# Interface mutations in a minibinder against a Clostridium hydrolase

A phenylalanine projecting from a helix marked the binding site on the target, a Cof-type HAD-IIB family hydrolase from Clostridium. All structures and binding effects described here were computed, and none was measured.

Target sequence: MKRLMVSDLDGTLLNEKGIVSKETAHAVKQVVKNGNIFAIATGRIYSQTEHVRDALGDEILCICSNGAVVYENGNIISKHPLSKDSVEKLLNIDLSKYSSNIALNGFTIDEWITTTFDEFMDELGKRTGTPCRVCSSEEFKGHECLKVFFSSLDHECLVELEKDLKEQFPHLEIVFSHPSCLEVNEKGISKFRALENYCKRTDIDVSDVIAFGDAFNDYEMLKNVGHPCLMGNCLPKLKEAITHGTVIDSNVNNGVAKYLTKNFI

Starting 72-residue minibinder: GYREIKSTLINLIKLAERFGEPEIEAEAEKILKRLLEQGEGNPDPEVMKEIREATKEAVVEFREKQLPHLFH

The two are predicted to dock like this:
């Protein structure tokens, strides 16, 4: 039976060095050769998955940007950007009416852009390998944005903005990803929703899907697939919350590779 | 300037306290104390440069610890 297998990266598929081990690459390549589909599901943009794709081969499915875009063989097969109208309206918000400076940012398919230089976000981008590029509002609205976010160290100012955004954009997802970061996304975007949509298109039952994860950002995916695999390094509370799963070895001990070898090779 | 750095440190201290980052809170309080010792009227430019860099480091460290998935 053809299976879909999906894995998060950090703490799951990647080892302590942040890479795919030779054992893991071999196991994934073998299950794909045997007619199965292997997917990664990550918050990273596609370009930041290059070393993983180099290790695993060209045939893996890449659910990127927390499900906002999905790649197969280097081609986008689905994407869920904010509408141009939503981005334009977000750009037109008069941020000067809030008591502290707020910077507006966007993630396109391939880059992080902003209309406002913020030296703290600039430094963060350099440290994390995703540099932020300053552009005009005209250029910004010409891009296809998967996410918009507002940054400020003044959390109460962002709480005020959150109220106004929820009133103006009831059709969008407006959430804090961090106390200094208020995100605006399309509703219904997640790793699991992208996985579920792929299953519907390919006539795969979600109850037959195997998912690997270690943290609560994998909870929706692990809860809803038929065969969740909890990494040996996972949080105890995640293990308590996902009762229908299998506990496997840690990422440091090649738990995904061992599971695949035992059950599918 | 002085006022911008002071406001940044006060906000960082509030956030670090609220969201459970005692090491960053202590670092930000130490920087703020050093800033207040300079005084607003005629601060030493070299000391202010050091304070600005330390402030930037503390803010970035706070955001980096709390935003592991924004950029990965």
């Amino acid at each position: 039976m053809k299976r879909l297998m999906v894995s998060d990266l950090d703490g799951t598929l990647l080892n302590e060095k942040g890479i795919v081990s030779k054992e893991t690459a071999h196991a994934v390549k073998q299950v794909v050769k045997n007619g199965n589909i292997f997917a990664i599901a990550t918050g990273r943009i596609y370009s930041q998955t290059e070393h993983v794709r180099d290790a695993l081969g060209d045939e893996i499915l890449c659910i990127c940007s927390n499900g906002a875009v999905v790649y197969e063989n280097g081609n986008i097969i689905s994407k869920h950007p904010l509408s141009k109208d939503s981005v334009e309206k977000l750009l037109n918000i008069d941020l000067s009416k809030y008591s502290s400076n707020i910077a507006l940012n966007g993630f396109t398919i391939d880059e992080w852009i902003t209309t406002t230089f913020d030296e703290f976000m600039d430094e963060l981008g350099k440290r994390t390998g995703t540099p932020c590029r300053v552009c005009s509002s005209e250029e910004f609205k010409g891009h296809e944005c998967l996410k918009v976010f507002f940054s400020s160290l003044d959390h109460e100012c962002l709480v005020e903005l959150e109220k106004d955004l929820k009133e103006q954009f009831p059709h969008l997802e407006i959430v804090f990803s961090h106390p200094s970061c208020l995100e605006v996304n399309e509703k219904g975007i997640s790793k699991f929703r992208a996985l579920e949509n792929y299953c519907k298109r390919t006539d795969i039952d979600v109850s037959d899907v195997i998912a690997f994860g270690d943290a609560f950002n994998d909870y929706e995916m692990l809860k809803n697939v038929g065969h969740p695999c909890l990494m040996g390094n996972c949080l105890p509370k995640l293990k308590e919350a996902i009762t229908h799963g299998t506990v496997i070895d840690s990422n440091v001990n090649n738990g995904v590779a061992k599971y695949l070898t035992k059950n599918f090779i | 300037g002085y006022r911008e750095i002071k406001s940044t440190l006060i906000n960082l201290i509030k956030l670090a306290e609220r969201f459970g980052e005692p090491e960053i809170e202590a670092e930000a309080e130490k920087i703020l104390k050093r800033l207040l010792e300079q005084g607003e009227g005629n601060p030493d430019p070299e000391v202010m440069k050091e304070i600005r860099e330390a402030t930037k480091e503390a803010v970035v460290e706070f955001r980096e610890k709390q935003l592991p998935h924004l950029f990965h």

Each mutant was made from, and compared with, the working design, meaning the best binder up to that point. Mutated residues always belong to the binder, and their contact partners to the target.

## The middle of helix 3 and the edge of helix 1

V59W enlarged a helix 3 valine that rested against target F120 and L153. The mutant was predicted to bind less avidly than the working design. It could not be placed reliably on the target, possibly because the indole was too large for the valine's space.

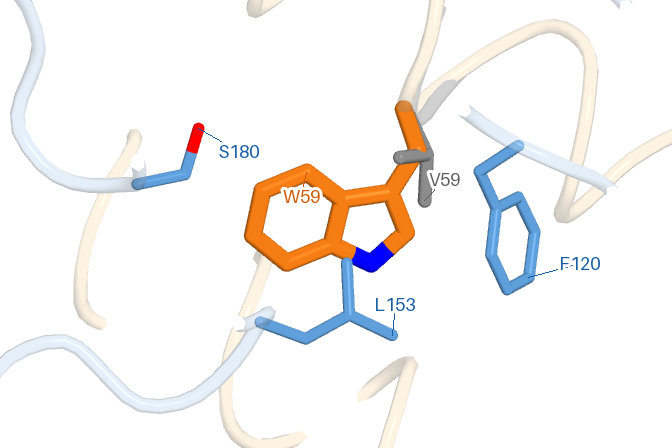
V59W with target F120, L153 and S180, showing the old side chain in gray, the new one in orange and target residues in blue. Each close-up shows one of several predicted models, with close polar atoms joined by dashes; the description keeps to bonds found in a majority of the models.

V59F put a smaller aromatic ring at the same contact with F120 and L153. In the model, this mutant bound the target worse. Again no dependable complex emerged, consistent with limited room at position 59.

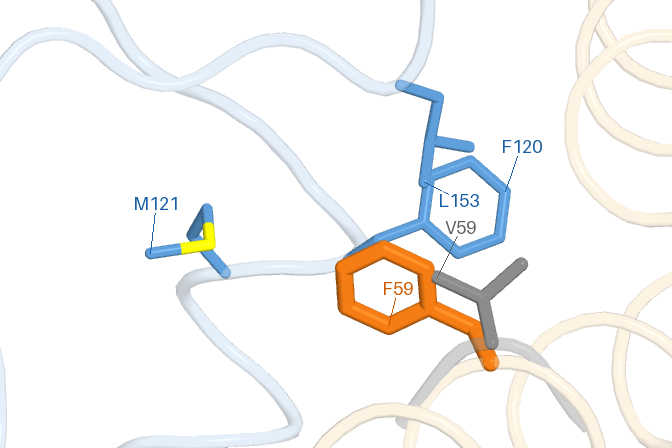
V59F with target F120, M121 and L153.

R18W replaced a helix 1 arginine that formed a salt bridge with target E156. The mutation was predicted to leave complex formation essentially unaffected and was not kept. Tryptophan lay against H155 and P179, perhaps offsetting the loss of that bridge and of the one between binder R52 and target E119.

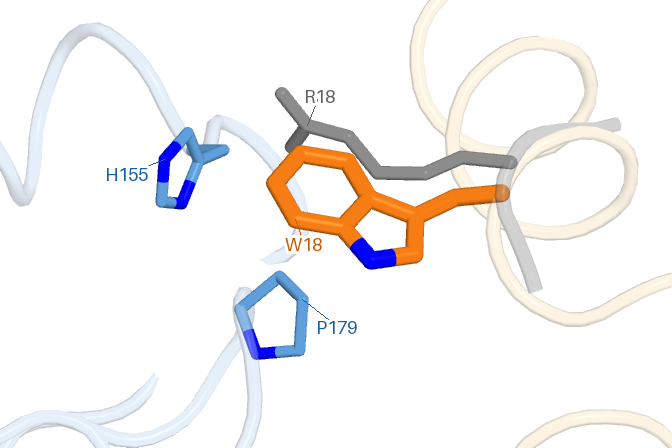
R18W with target H155 and P179, the old binder superimposed on the new pose.

R63Y altered a helix 3 arginine that paired with target D118, hydrogen-bonded to S180 and touched M121 and L153. Computed binding improved greatly, and the mutant became the working design. Tyrosine gave up the polar interactions and settled among F120, M121, L124 and L153. This hydrophobic patch probably suited an aromatic ring better than a charged group, which is costly to strip of water.

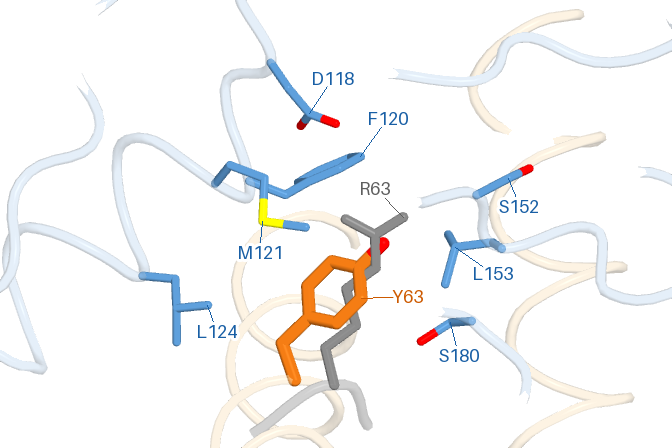
R63Y with target D118, F120, M121, L124, S152, L153 and S180.

## The end of helix 3 and the surface of helix 1

H69F replaced a histidine that touched target S177 and H178 and hydrogen-bonded to the S177 backbone. The modelled binder held on about as tightly as the working design, which retained histidine. Phenylalanine kept both neighbors and reached C181, so added nonpolar contact may have balanced the missing hydrogen bond.

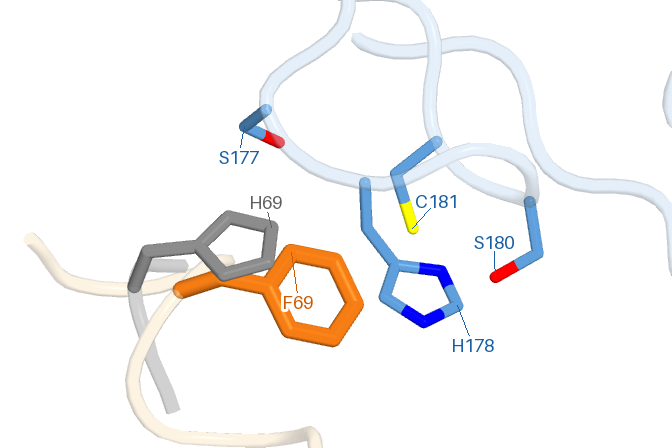
H69F with target S177, H178, S180 and C181.

S7R lengthened a helix 1 serine that had no persistent target contact. Predicted affinity stayed about level, and the mutation was set aside. The arginine only grazed S100, apparently too little to form a useful interaction.

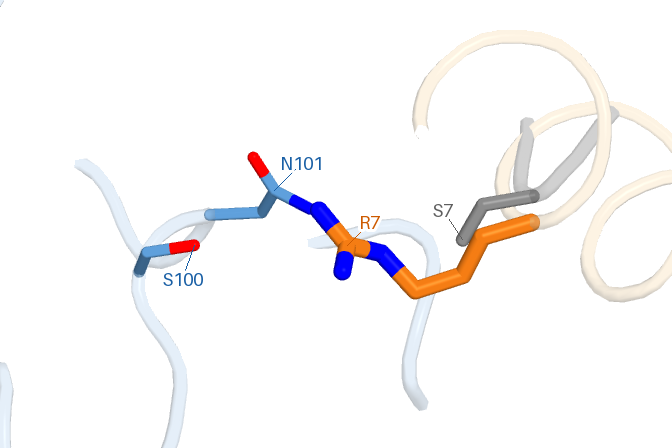
S7R with target S100 and N101.

R18L exchanged the arginine paired with target E156 for an aliphatic residue. The mutant was expected to bind about as well as the working design and was not adopted. Leucine found no lasting partner, which together with R18W suggested that the salt bridge contributed little.

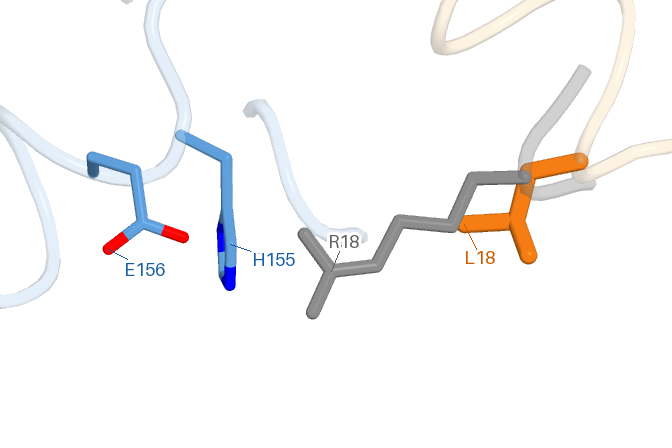
R18L with target H155 and E156.

## The target-facing side of helix 3

K56A shortened a lysine that lay along target F120 and E123 and formed a salt bridge with the latter. The mutant bound far worse in the calculation. Alanine still touched F120 but no longer reached E123, implicating the loss of either charge or side-chain surface.

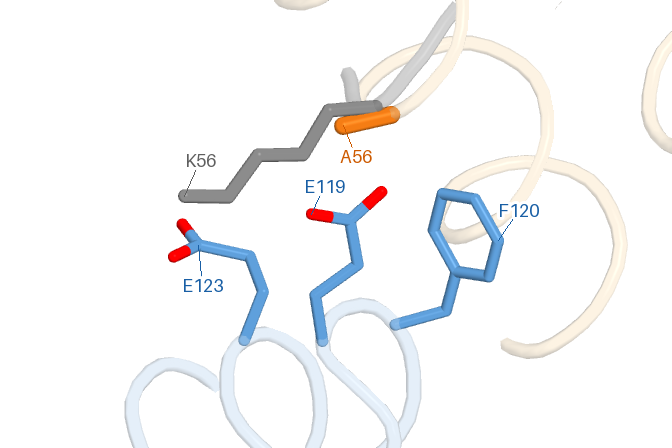
K56A with target E119, F120 and E123.

Y63V removed the ring seated among target F120, M121, L124 and L153. This was predicted to disfavor complex formation strongly. Valine retained only L124 and probably left much of the hydrophobic patch uncovered.

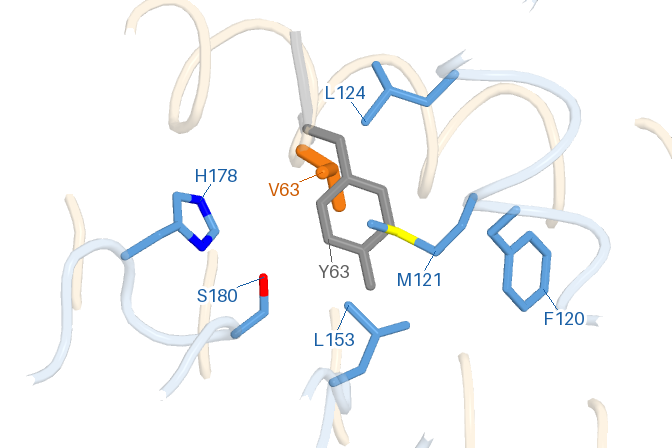
Y63V with target F120, M121, L124, L153, H178 and S180.

L70P changed a leucine near the end of helix 3 that touched target C181 in the working design. Computed binding held roughly steady, and leucine was retained. Proline contacted both H178 and C181. It usually disrupts helices, but may have cost little so near the binder's C terminus.

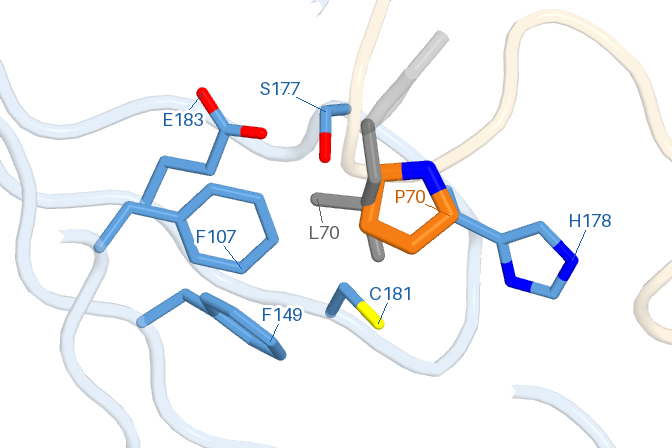
L70P with target F107, F149, S177, H178, C181 and E183.

K56H substituted an imidazole for the lysine side chain that touched target F120 and paired with E123. The binder was predicted to hold on about as tightly as the working design, which kept lysine. Histidine lay against E119, F120 and E123 without a salt bridge, suggesting that covering this target helix mattered more than charge.

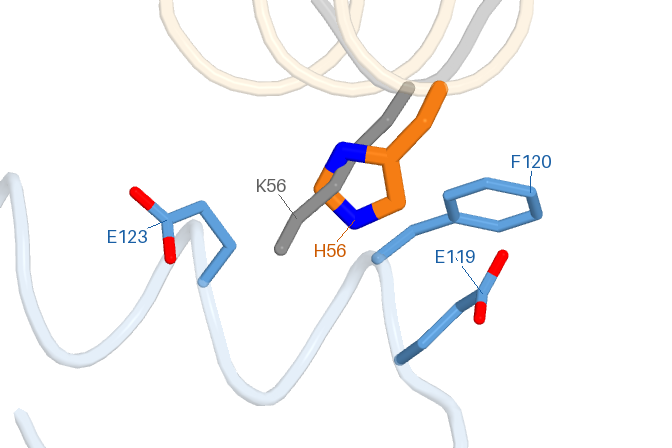
K56H with target E119, F120 and E123.

Y63I placed a branched aliphatic residue where tyrosine met target F120, M121, L124 and L153. Predicted affinity went down. Isoleucine made only glancing contact with M121, L124, H178 and S180. Like valine, it seemed to lack the reach and broad face of the ring.

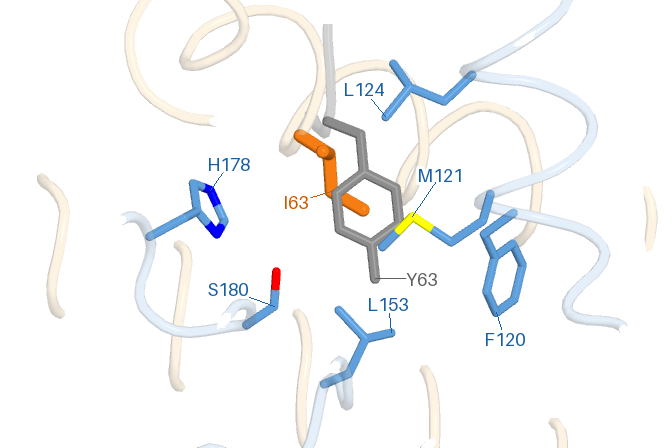
Y63I with target F120, M121, L124, L153, H178 and S180.

K56G removed the entire side chain that ran along target F120 and E123. The mutant was expected to bind far less avidly than the working design. Glycine merely brushed F120, supporting the inference from alanine and histidine that position 56 needed to reach E123. Its flexibility may also have weakened the helix.

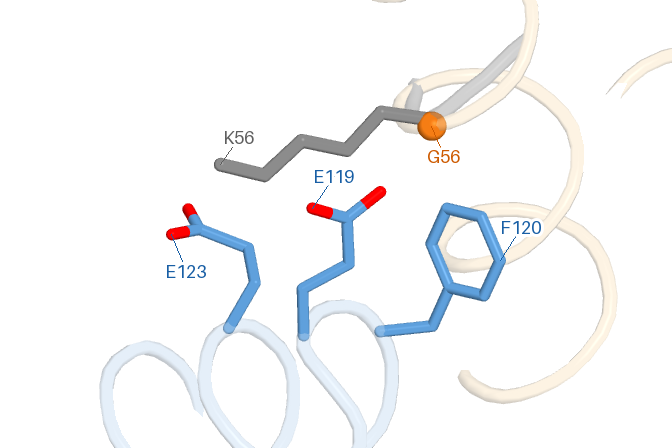
K56G with target E119, F120 and E123.

V59I added a single carbon to the valine adjoining target F120 and L153. The modelled mutant bound far worse. Isoleucine kept the same partners, and although binder F71 lost target T130, the contacts did not clearly explain so large an effect. A tight size limit would fit all the substitutions at position 59.

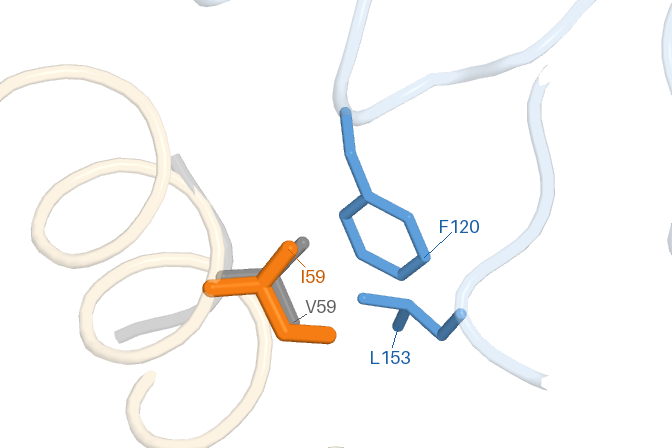
V59I with target F120 and L153.

## Around target residues 177 to 180

L15I moved the branch point of a helix 1 leucine that touched target L153. Predicted binding held about steady, and the mutation was not carried forward. Isoleucine added H155, P179 and S180, while binder H69 lost its hydrogen bond to target S177 and binder F71 lost target T130. These gains and losses may have cancelled.

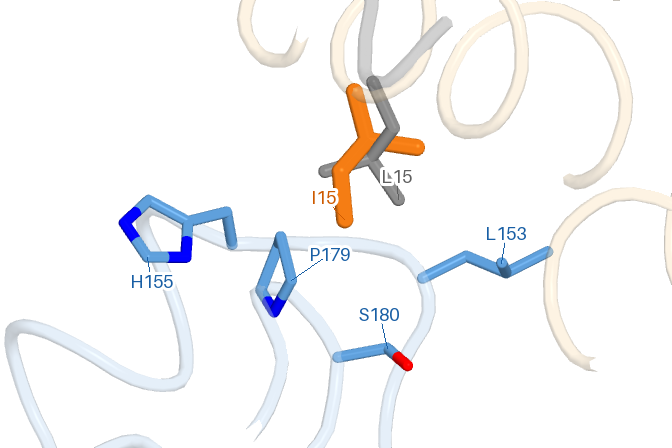
L15I with target L153, H155, P179 and S180.

F19E introduced a negative charge where a helix 1 phenylalanine leaned on target P179. The mutation was predicted to favor complex formation and entered the working design. Glutamate kept the P179 contact, and binder R18, L67 and F71 gained target P179, C181 and L124, respectively. The salt bridges of binder R18 and K56 disappeared, as did the contact of binder V60 with target L124. The local contact did not explain the improvement, which may have reflected a small shift of the whole binder.

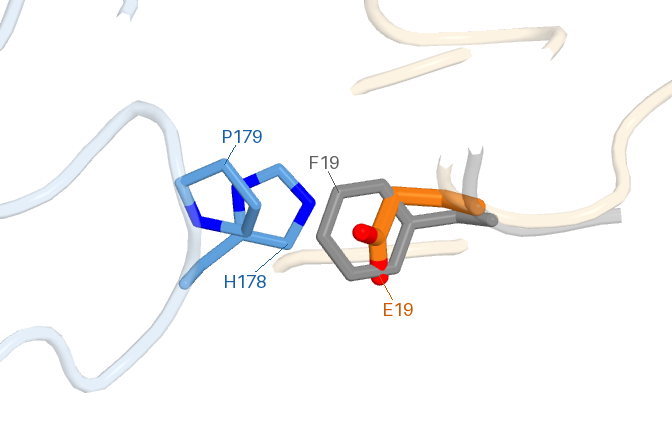
F19E with target H178 and P179.

H69K replaced the helix 3 histidine, which now touched and hydrogen-bonded to target S177. Computed affinity stayed about where it was, and the mutation was not kept. Lysine lay against H178, and the backbone of binder L70 formed a hydrogen bond to target S177, while binder L67 and L70 lost packing contacts. This end of the helix appeared to accept several comparable arrangements.

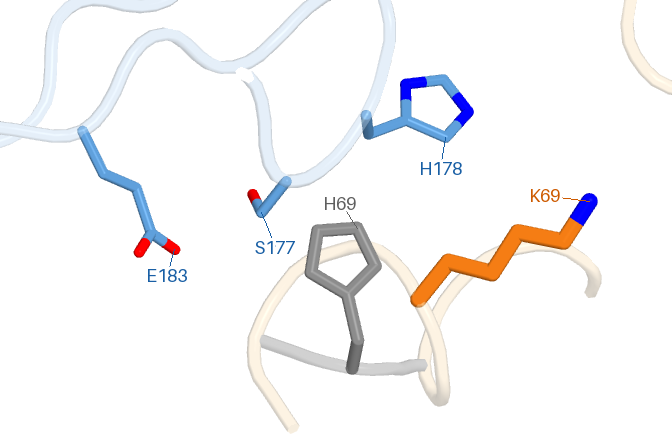
H69K with target S177, H178 and E183.

## The interface as a whole

The best design was R63Y+F19E. It was predicted to bind far better than the starting minibinder, and its interface was modelled with confidence.

Final sequence: GYREIKSTLINLIKLAEREGEPEIEAEAEKILKRLLEQGEGNPDPEVMKEIREATKEAVVEFYEKQLPHLFH

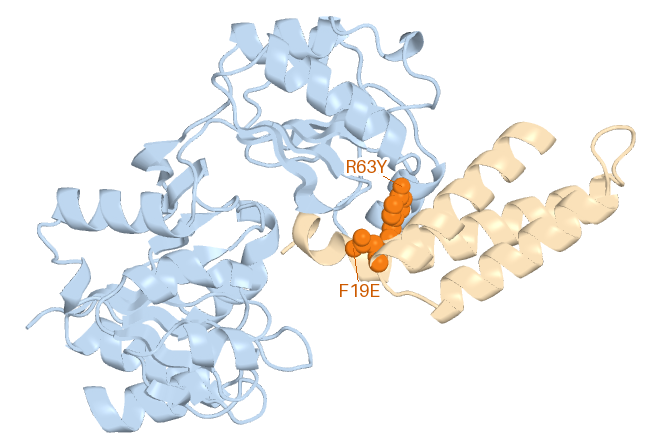
The final complex, with the target in pale blue, the binder in pale orange and the side chains of R63Y+F19E as orange spheres.

The predictions favored a binder whose helix 3 fitted closely against the hydrophobic patch of target F120, M121, L124 and L153. Binder position 63 did best with the aromatic ring of tyrosine and position 59 with a compact valine. Position 56 called for a side chain long enough to span target F120 and E123, such as lysine or histidine. On helix 1, glutamate was preferred to phenylalanine at position 19, beside target P179, for uncertain reasons.

Binder positions 7, 15, 18, 69 and 70 tolerated the mutations tested without predicted benefit, so extra contacts or an intact salt bridge were poor guides on their own. The changes to avoid, according to the predictions, were enlarging V59, trimming position 56 to alanine or glycine, and giving position 63 an arginine or a short branched side chain.